The starting design is a 73-residue minibinder against a water stress and hypersensitive response domain-containing protein from flowering plants (Mesangiospermae).

Target sequence, possibly one domain of the full protein: MASLVDKAKEFVAEKIANIPKPEASVTEVSFKEVSRKATTFRAQVSVDNPYVTPLPICEVSYTLKSAGRVIVSGTMADPGSIAAKGVTKLDLPFNVPYDFLLSIMKDIGRDWDIDYELDIGLTIDLPVVGNFTIPLSSKGEMKLPTLSAMF

Starting binder: SEKEERKLILILLYILVSIVINIMAATGEDKTITVERDSDGNKYSITIKADGDETAEELQKKFTKEFKKLLKQ

In silico complex, binder last:
């Protein structure tokens, strides 16, 4: 016969498992050219916490790729916590050297097809479950207008 | 030349912003994209706001229109 404490733990775990897990999206981006060598941009990630408790953020990781190459990657340890039953906004800094962009432009070739992949991982500490990573992943291809169409 | 370098930097910035626009268009939420430049005492700002119904192509067109203005300076 399971103890009363064991039955209470099972009930709490079942309740938590039925709550939708936190979701995140990128809602604002700002680019700032501050040097001849690189552009910095900040991506604002909005995280919706459906739980009644705050959720500590263990790690934020990010990677931007194109043409099979990593343009930028990084982590942000201990960025705080996600507020209970609400939306928290996190600003992720990206520093993109122009040398990487130039190599991508050379690899694009004549057809101006650009592949891309952005991966953002938000690792949070969920009750009962422990560490859980919210994946934000976007990948695809796009076609830019030619330079003559722009100029 | 310095003018040719600036033009190359702007083209690279256009490519990067275009990639990010396509990433952001995958969500159905309202979006804001801001591009600021400070080059040789000239400061420019482009702000594009879009509702969740706008496609990547619509956002790209908005950005390209504003970006062409930057190229003429």
């Amino acid at each position: 016969m399971a103890s009363l404490v064991d039955k209470a733990k099972e009930f709490v775990a079942e309740k938590i498992a039925n709550i939708p897990k936190p979701e995140a999206s990128v809602t604002e981006v700002s680019f700032k050219e501050v040097s001849r060598k690189a552009t910095t941009f900040r991506a604002q990630v909005s995280v919706d916490n459906p739980y009644v408790t705050p959720l500590p953020i263990c790690e934020v990781s990010y990677t931007l790729k194109s043409a099979g190459r990593v343009i930028v990657s990084g982590t942000m340890a201990d960025p705080g916590s996600i507020a209970a039953k609400g939306v928290t906004k996190l600003d992720l800094p990206f520093n993109v050297p122009y040398d990487f962009l130039l190599s991508i432009m050379k690899d694009i070739g004549r057809d101006w097809d650009i592949d891309y992949e952005l991966d953002i991982g938000l690792t949070i500490d969920l009750p009962v479950v422990g560490n859980f990573t919210i994946p934000l992943s976007s990948k695809g291809e796009m076609k830019l207008p030619t330079l003559s169409a722009m100029f | 030349s310095e003018k040719e370098e600036r033009k190359l930097i702007l083209i690279l910035l256009y490519i990067l912003v275009s990639i990010v626009i396509n990433i952001m268009a995958a969500t159905g939420e309202d979006k804001t994209i801001t591009v600021e430049r400070d080059s040789d005492g000239n400061k420019y700002s482009i702000t594009i706001k879009a509702d969740g119904d706008e496609t990547a192509e619509e956002l790209q067109k908005k950005f390209t229109k504003e970006f062409k203005k930057l190229l003429k300076q």

All structures and binding effects described here are computed, and nothing has been measured.

The binder lays its first helix across a hydrophobic surface formed by the target's strands and helices. Its first strand pairs, backbone to backbone, with the target strand running from T27 to E33, and its second helix meets target M150 and F151. Each mutant carries changes to the binder and is compared with the incumbent, the best design so far, from which it is made.

The first mutant is T32K+E36D+S39D+F67M. Binder T32 and E36 take part in the strand pairing, S39 has no lasting contact, and F67 rests on target M150. It scores above the starting design and becomes the incumbent. K32 keeps the backbone hydrogen bonds and adds a salt bridge to target E28, while D36 and M67 retain the old contacts. The new charge pair may explain the gain, although binder E5 loses its own with target R36.

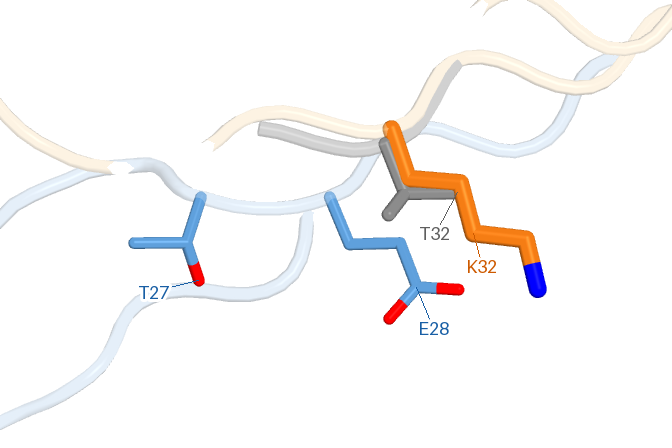
T32K beside target T27 and E28, with the old side chain in gray, the new one in orange and target residues in blue. Here and below, any dashes link polar atoms that lie close in one sampled model; the text follows the consensus of the predictions, so the two can differ.

I15Y+A26K alters the first helix, where I15 touches target M105 and W112 and A26 grazes target S138. The pair scores above the incumbent, and both changes are carried forward. Y15 lies among target L101, I104, M105, I108, I114 and M142 and hydrogen-bonds to S66. K26 lies against target Y116 and bonds to the backbone of K139. Both larger side chains probably fill unused space, so the credit cannot be divided.

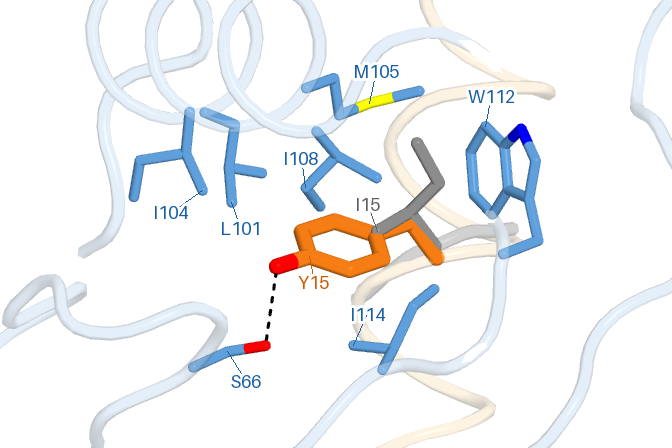
I15Y among target S66, L101, I104, M105, I108, W112 and I114.

Y15L+M24L+T27Y+D36M replaces that tyrosine, along with M24, which covers target V26 to V29, the binder's loop residue T27, which touches target S25, and D36, which pairs with target F31. The result scores below the incumbent. The binder shifts, L15 reaches only target I114, and M36 drops out of the pairing. An emptier pocket and a shorter pairing are both plausible causes.

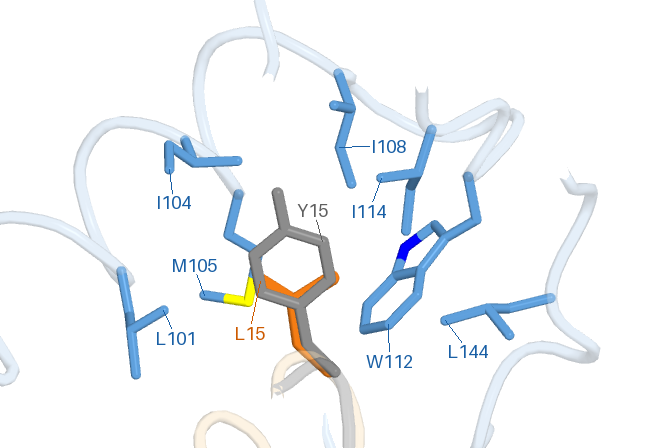
Y15L with target L101, M105, I108, W112 and I114.

In Y15F+R37A+S45K+E58S, the ring at 15 loses its hydroxyl. Binder R37 touches target V34, while S45 and E58 have no regular partners. This mutant scores about level with the incumbent, which stays. F15 keeps much of the pocket contact without the bond to target S66, and A37 touches target E33 and V34. The ring therefore seems to matter more than the hydroxyl.

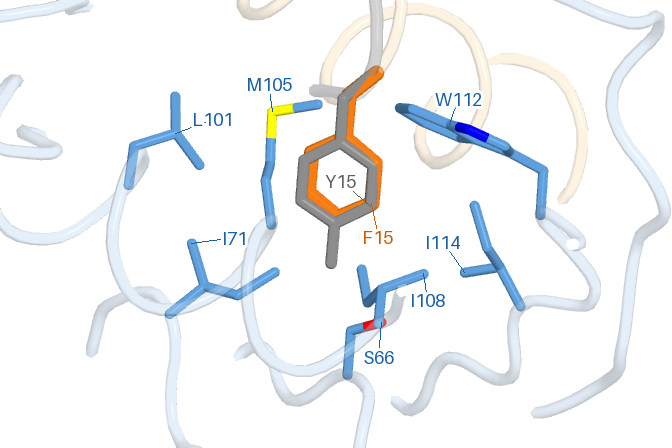
Y15F with target S66, I71, L101, M105, I108 and I114.

Next comes I19F+K32N+T64R. Binder I19 sits against target Y116 and M142, K32 pairs with target T27 and V29, and T64 in the second helix just reaches target M150. The mutant scores far below the incumbent. F19 extends to target S66 and I71, and R64 settles on M150, but binder Y15 loses its bond to S66 and N32 leaves the pairing. The new ring may crowd Y15, and asparagine is a poor strand former.

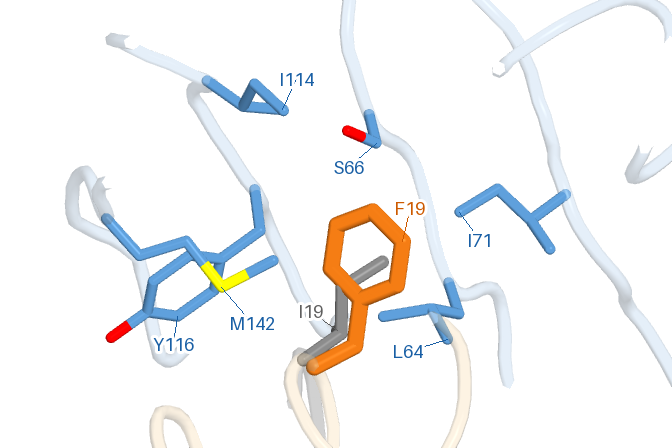
I19F near target L64, S66, I71, Y116 and M142.

E29K+T64Q reverses the charge of a loop residue that hydrogen-bonds to target S25 and touches T27, and lengthens the side chain near target M150. It too scores far below the incumbent. Q64 makes fuller contact with M150, but K29 lets go of the target. Losing that loop anchor may be the cost, though the glutamine could share the blame.

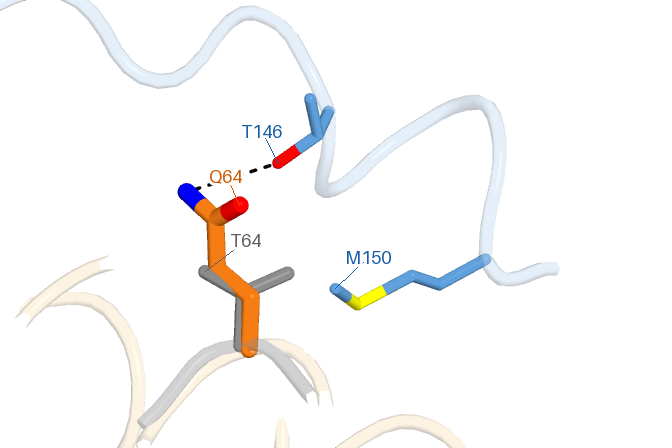
T64Q near target T146 and M150.

Y15I+E29K+K31P returns the pocket residue to isoleucine, repeats the loop's charge reversal and replaces K31, which brushes target T27. This combination lands far below the incumbent. I15 touches only target I108 and W112, K29 hardly reaches target S25, and P31 has no stable partner. The missing ring probably hurts, and proline may also distort the start of the strand.

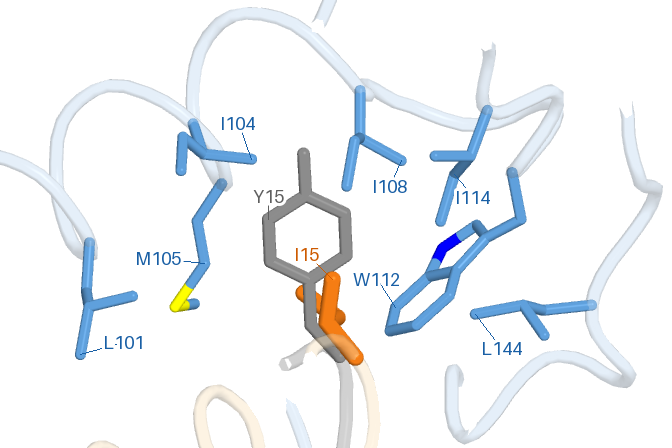
Y15I with target L101, M105, I108, W112 and I114.

Y15L+M24R+T34E+D36Y changes the pocket tyrosine and three residues along the target's edge strand: M24 lies over it, T34 bonds to target V29, S30 and F31, and D36 pairs with F31. The mutant scores far below the incumbent. It cannot be placed reliably on the target, so there are no contacts to explain the drop.

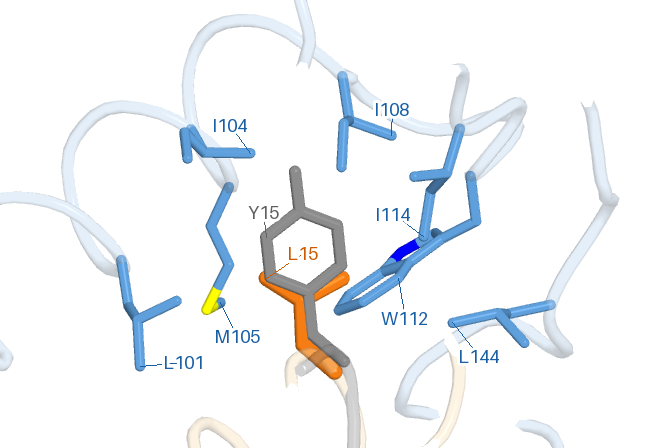
Y15L and target L101, I104, M105, I108, I114 and L144.

I11V+L16Q+L71E acts on three hydrophobic contacts. Binder I11 touches target L147 and F151, L16 sits among target F31, F41, V96 and L101, and L71 meets target M150 and F151. It scores below the incumbent. Q16 gains a hydrogen bond to target T39 but loses F41 and V96, V11 trades target L147 for M105, and E71 only skims target F151. Polar side chains seem a poor match for these oily patches.

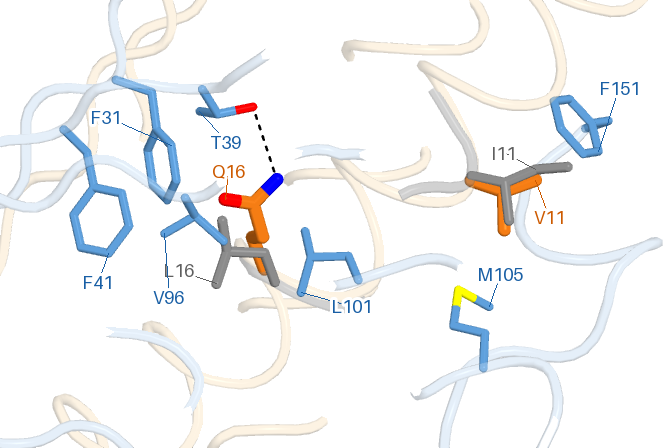
L16Q and I11V with target F31, T39, F41, V96, L101, M105 and F151.

L16M+N22I+V35Y+D39E varies the same leucine, together with N22 on target Y116 and M142, V35 on target F31, and D39 at the fringe of target V34 to R36. The score falls far below the incumbent's. M16 loses target V96 and E39 makes no lasting contact, yet I22 spreads to target I114, G140 and E141, and Y35 bonds to target E33. These contacts do not readily account for so large a loss.

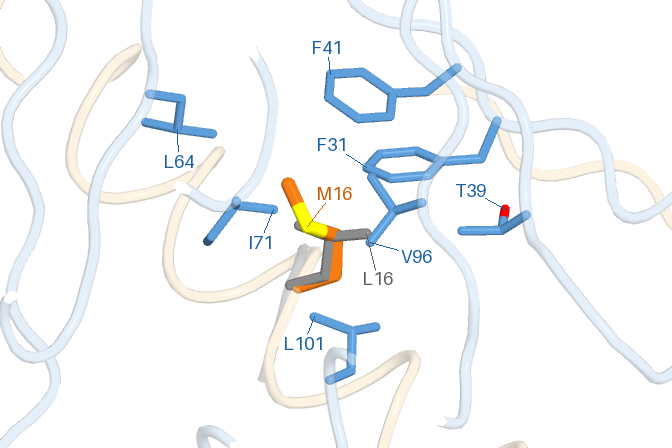
L16M among target F31, T39, F41, V96 and L101.

D30P+T64Q changes two peripheral residues, in light contact with target T27 and M150 respectively. The mutant scores far below the incumbent. P30 remains peripheral and Q64 rests on M150, while binder I23 and M24 both lose target V26. Proline may strain the loop and move the end of the helix, but T64Q is also common to this drop and an earlier one.

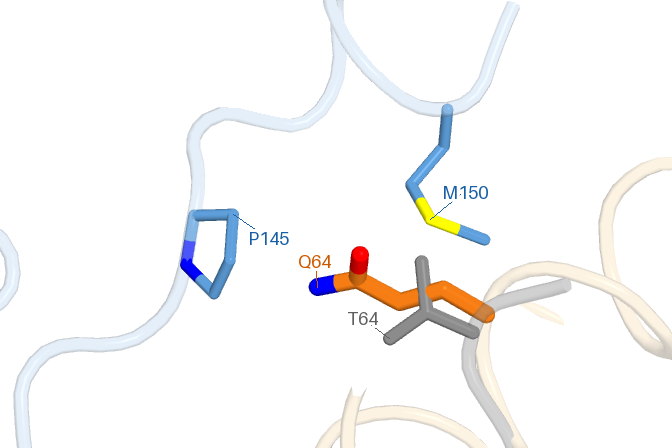
T64Q beside target P145 and M150.

K32G+D39Y+M67R removes the side chain from a paired strand position and replaces D39 and M67, which now lie loosely by target V34 to R36 and M150. It ends up far below the incumbent. R67 bonds to the backbone of target M150, but neither G32 nor Y39 holds a contact. As with asparagine, the pairing at 32 disappears, probably because flexible glycine supports a strand less well than threonine or lysine.

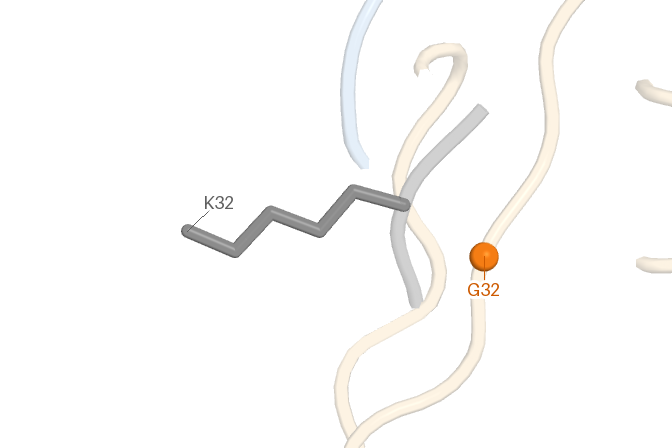
K32G, with the old binder laid onto the new pose and no target residue close enough to draw.

In V17I+V20I+R37S, two helix valines each grow by a carbon. V17 touches target F31, V20 touches target V29 and F41, and strand residue R37 leans on target V34. This mutant scores above the incumbent and takes its place. I17 stays on F31, I20 adds F31 to its partners, and S37 hydrogen-bonds to the backbone of V34. Snugger packing and a better-secured strand end may both contribute.

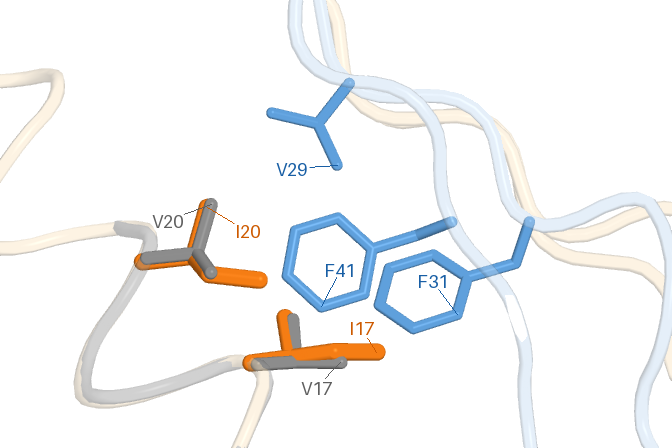
V20I and V17I against target V29, F31 and F41.

I33V+V35I swaps two similar side chains on the binder's strand, where I33 grazes target V29 and V35 rests on target F31. The swap scores below the new incumbent. Both positions keep their partners, while farther away binder L10 loses target F151 and Y14 loses target L147. The local contacts offer no clear reason.

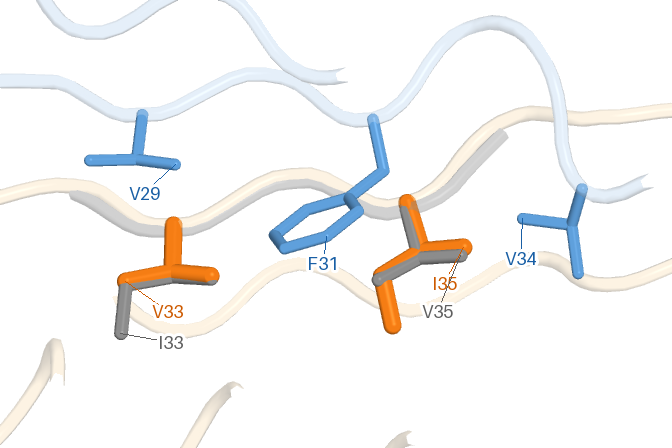
V35I and I33V with target V29, F31 and V34.

I9W+I11Y+T34M puts rings where I9 touches target Y98 and I11 touches target F151, and replaces T34, paired with target V29 and F31. It scores far below the incumbent. W9 extends to target V34, S35 and R36, Y11 reaches M105 and the target's C-terminal stretch, and M34 keeps the pairing. Binder E5, L10 and L13 lose contacts, however, so the bulky rings may gain their partners by unseating the helix.

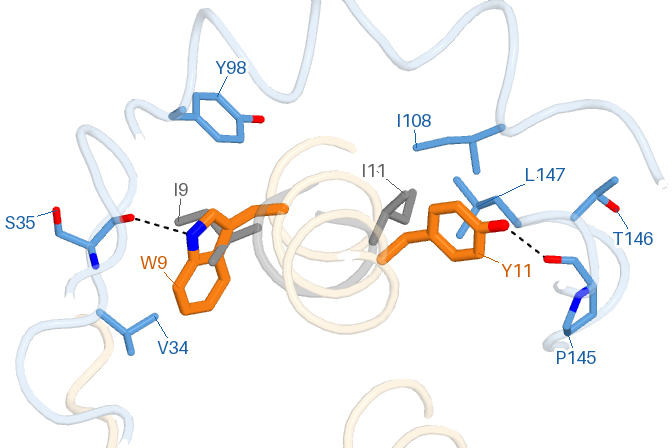
I11Y and I9W with target V34, S35, Y98, P145, T146 and L147.

N22K+D30Q+Y44M involves N22 on target Y116 and M142, D30 near target T27, and Y44, a second-strand residue that now touches target V34. The outcome is a score far below the incumbent's. K22 keeps the same partners, Q30 has none, and M44 gives up V34 for a faint contact with target F31. Losing the ring may matter, as may binder K7 and L10 leaving target F151.

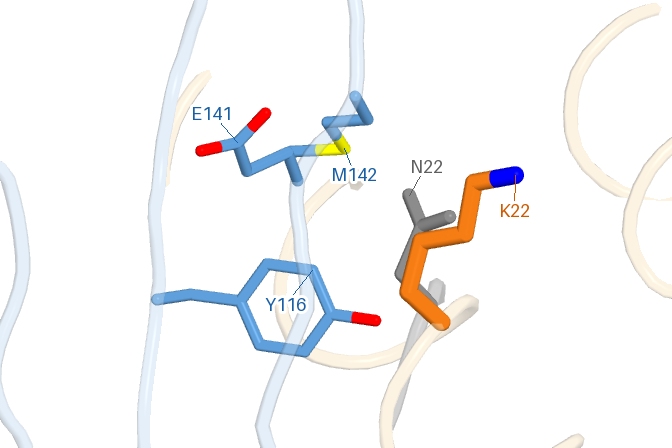
N22K beside target Y116, E141 and M142.

S18I+T64H enlarges two small residues, one on target M142 and the other now on target M150. This pair scores far below the incumbent. Both keep those partners, and H64 adds a bond to the backbone of target A149. Binder K7 and L10 again lose target F151, hinting that extra bulk disturbs the fit of the target's tail.

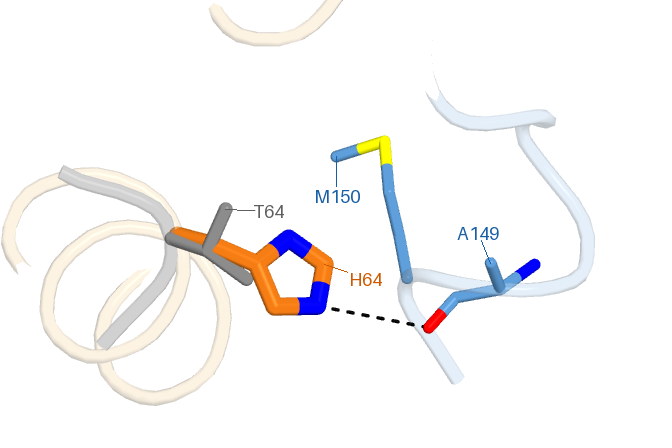
T64H next to target A149 and M150.

L12V+Y14L+Y15S+T64H combines that histidine with three smaller helix residues. L12 touches target Y98, L101 and L102, Y14 touches target L144, P145, L147, M150 and F151, and Y15 occupies its pocket. The mutant scores far below the incumbent. V12 retains only target L101, L14 only target M150, and S15 meets only target M142, while H64 loses contact. The likely cause is the wide loss of hydrophobic packing.

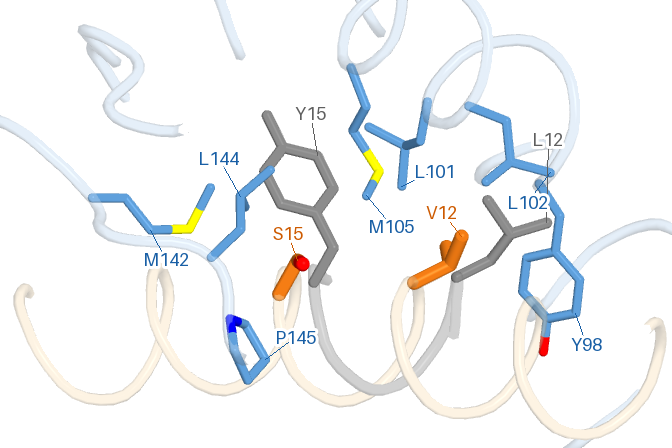
Y15S and L12V with target Y98, L101, L102, M105 and M142.

The best design overall is the incumbent produced by V17I+V20I+R37S. It carries I15Y+V17I+V20I+A26K+T32K+E36D+R37S+S39D+F67M, scores far above the start and has a confidently predicted interface.

Final binder: SEKEERKLILILLYYLISIIINIMAKTGEDKKITVDSDDDGNKYSITIKADGDETAEELQKKFTKEMKKLLKQ

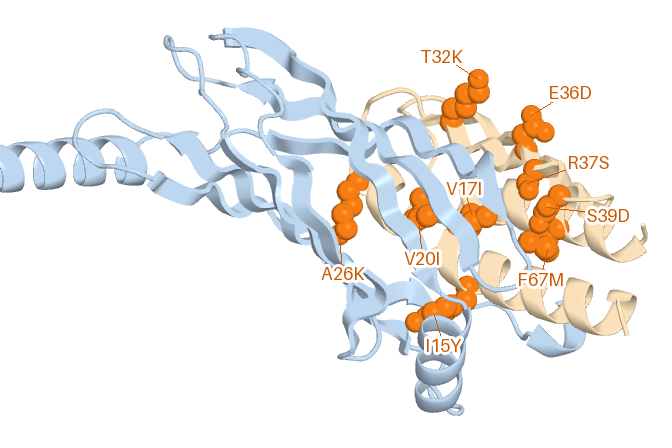
The final complex, with the target in pale blue, the binder in pale orange and side chains that differ from the start as orange spheres.

For this target, the predictions favor a hydrophobic helix lying beside a paired strand, although no change was tried alone and each preference is an inference. On the binder's helix, they favor an aromatic ring at 15 for the pocket around target L101, M105, I108 and I114, with the hydroxyl apparently optional. Leucine at 16 and isoleucines at 17 and 20 suit the patch around target F31 and F41. Binder L12, Y14 and I19 extend the packing, and lysine at 26 reaches target Y116 and K139.

Along the binder's strand, the predictions favor intact backbone pairing at 32, 34 and 36, with a strand-compatible residue such as lysine at 32 beside target E28, serine at 37, and glutamate kept at 29 in the preceding loop. They disfavor mutants with glycine or asparagine at 32, proline at 30 or 31, polar residues at 16 and 71, a nonaromatic residue at 15, new rings at 9, 11 or 19, or larger replacements for T64. An added contact or hydrogen bond is not enough to improve predicted binding, and seems to help only when the helix packing and strand pairing stay in place.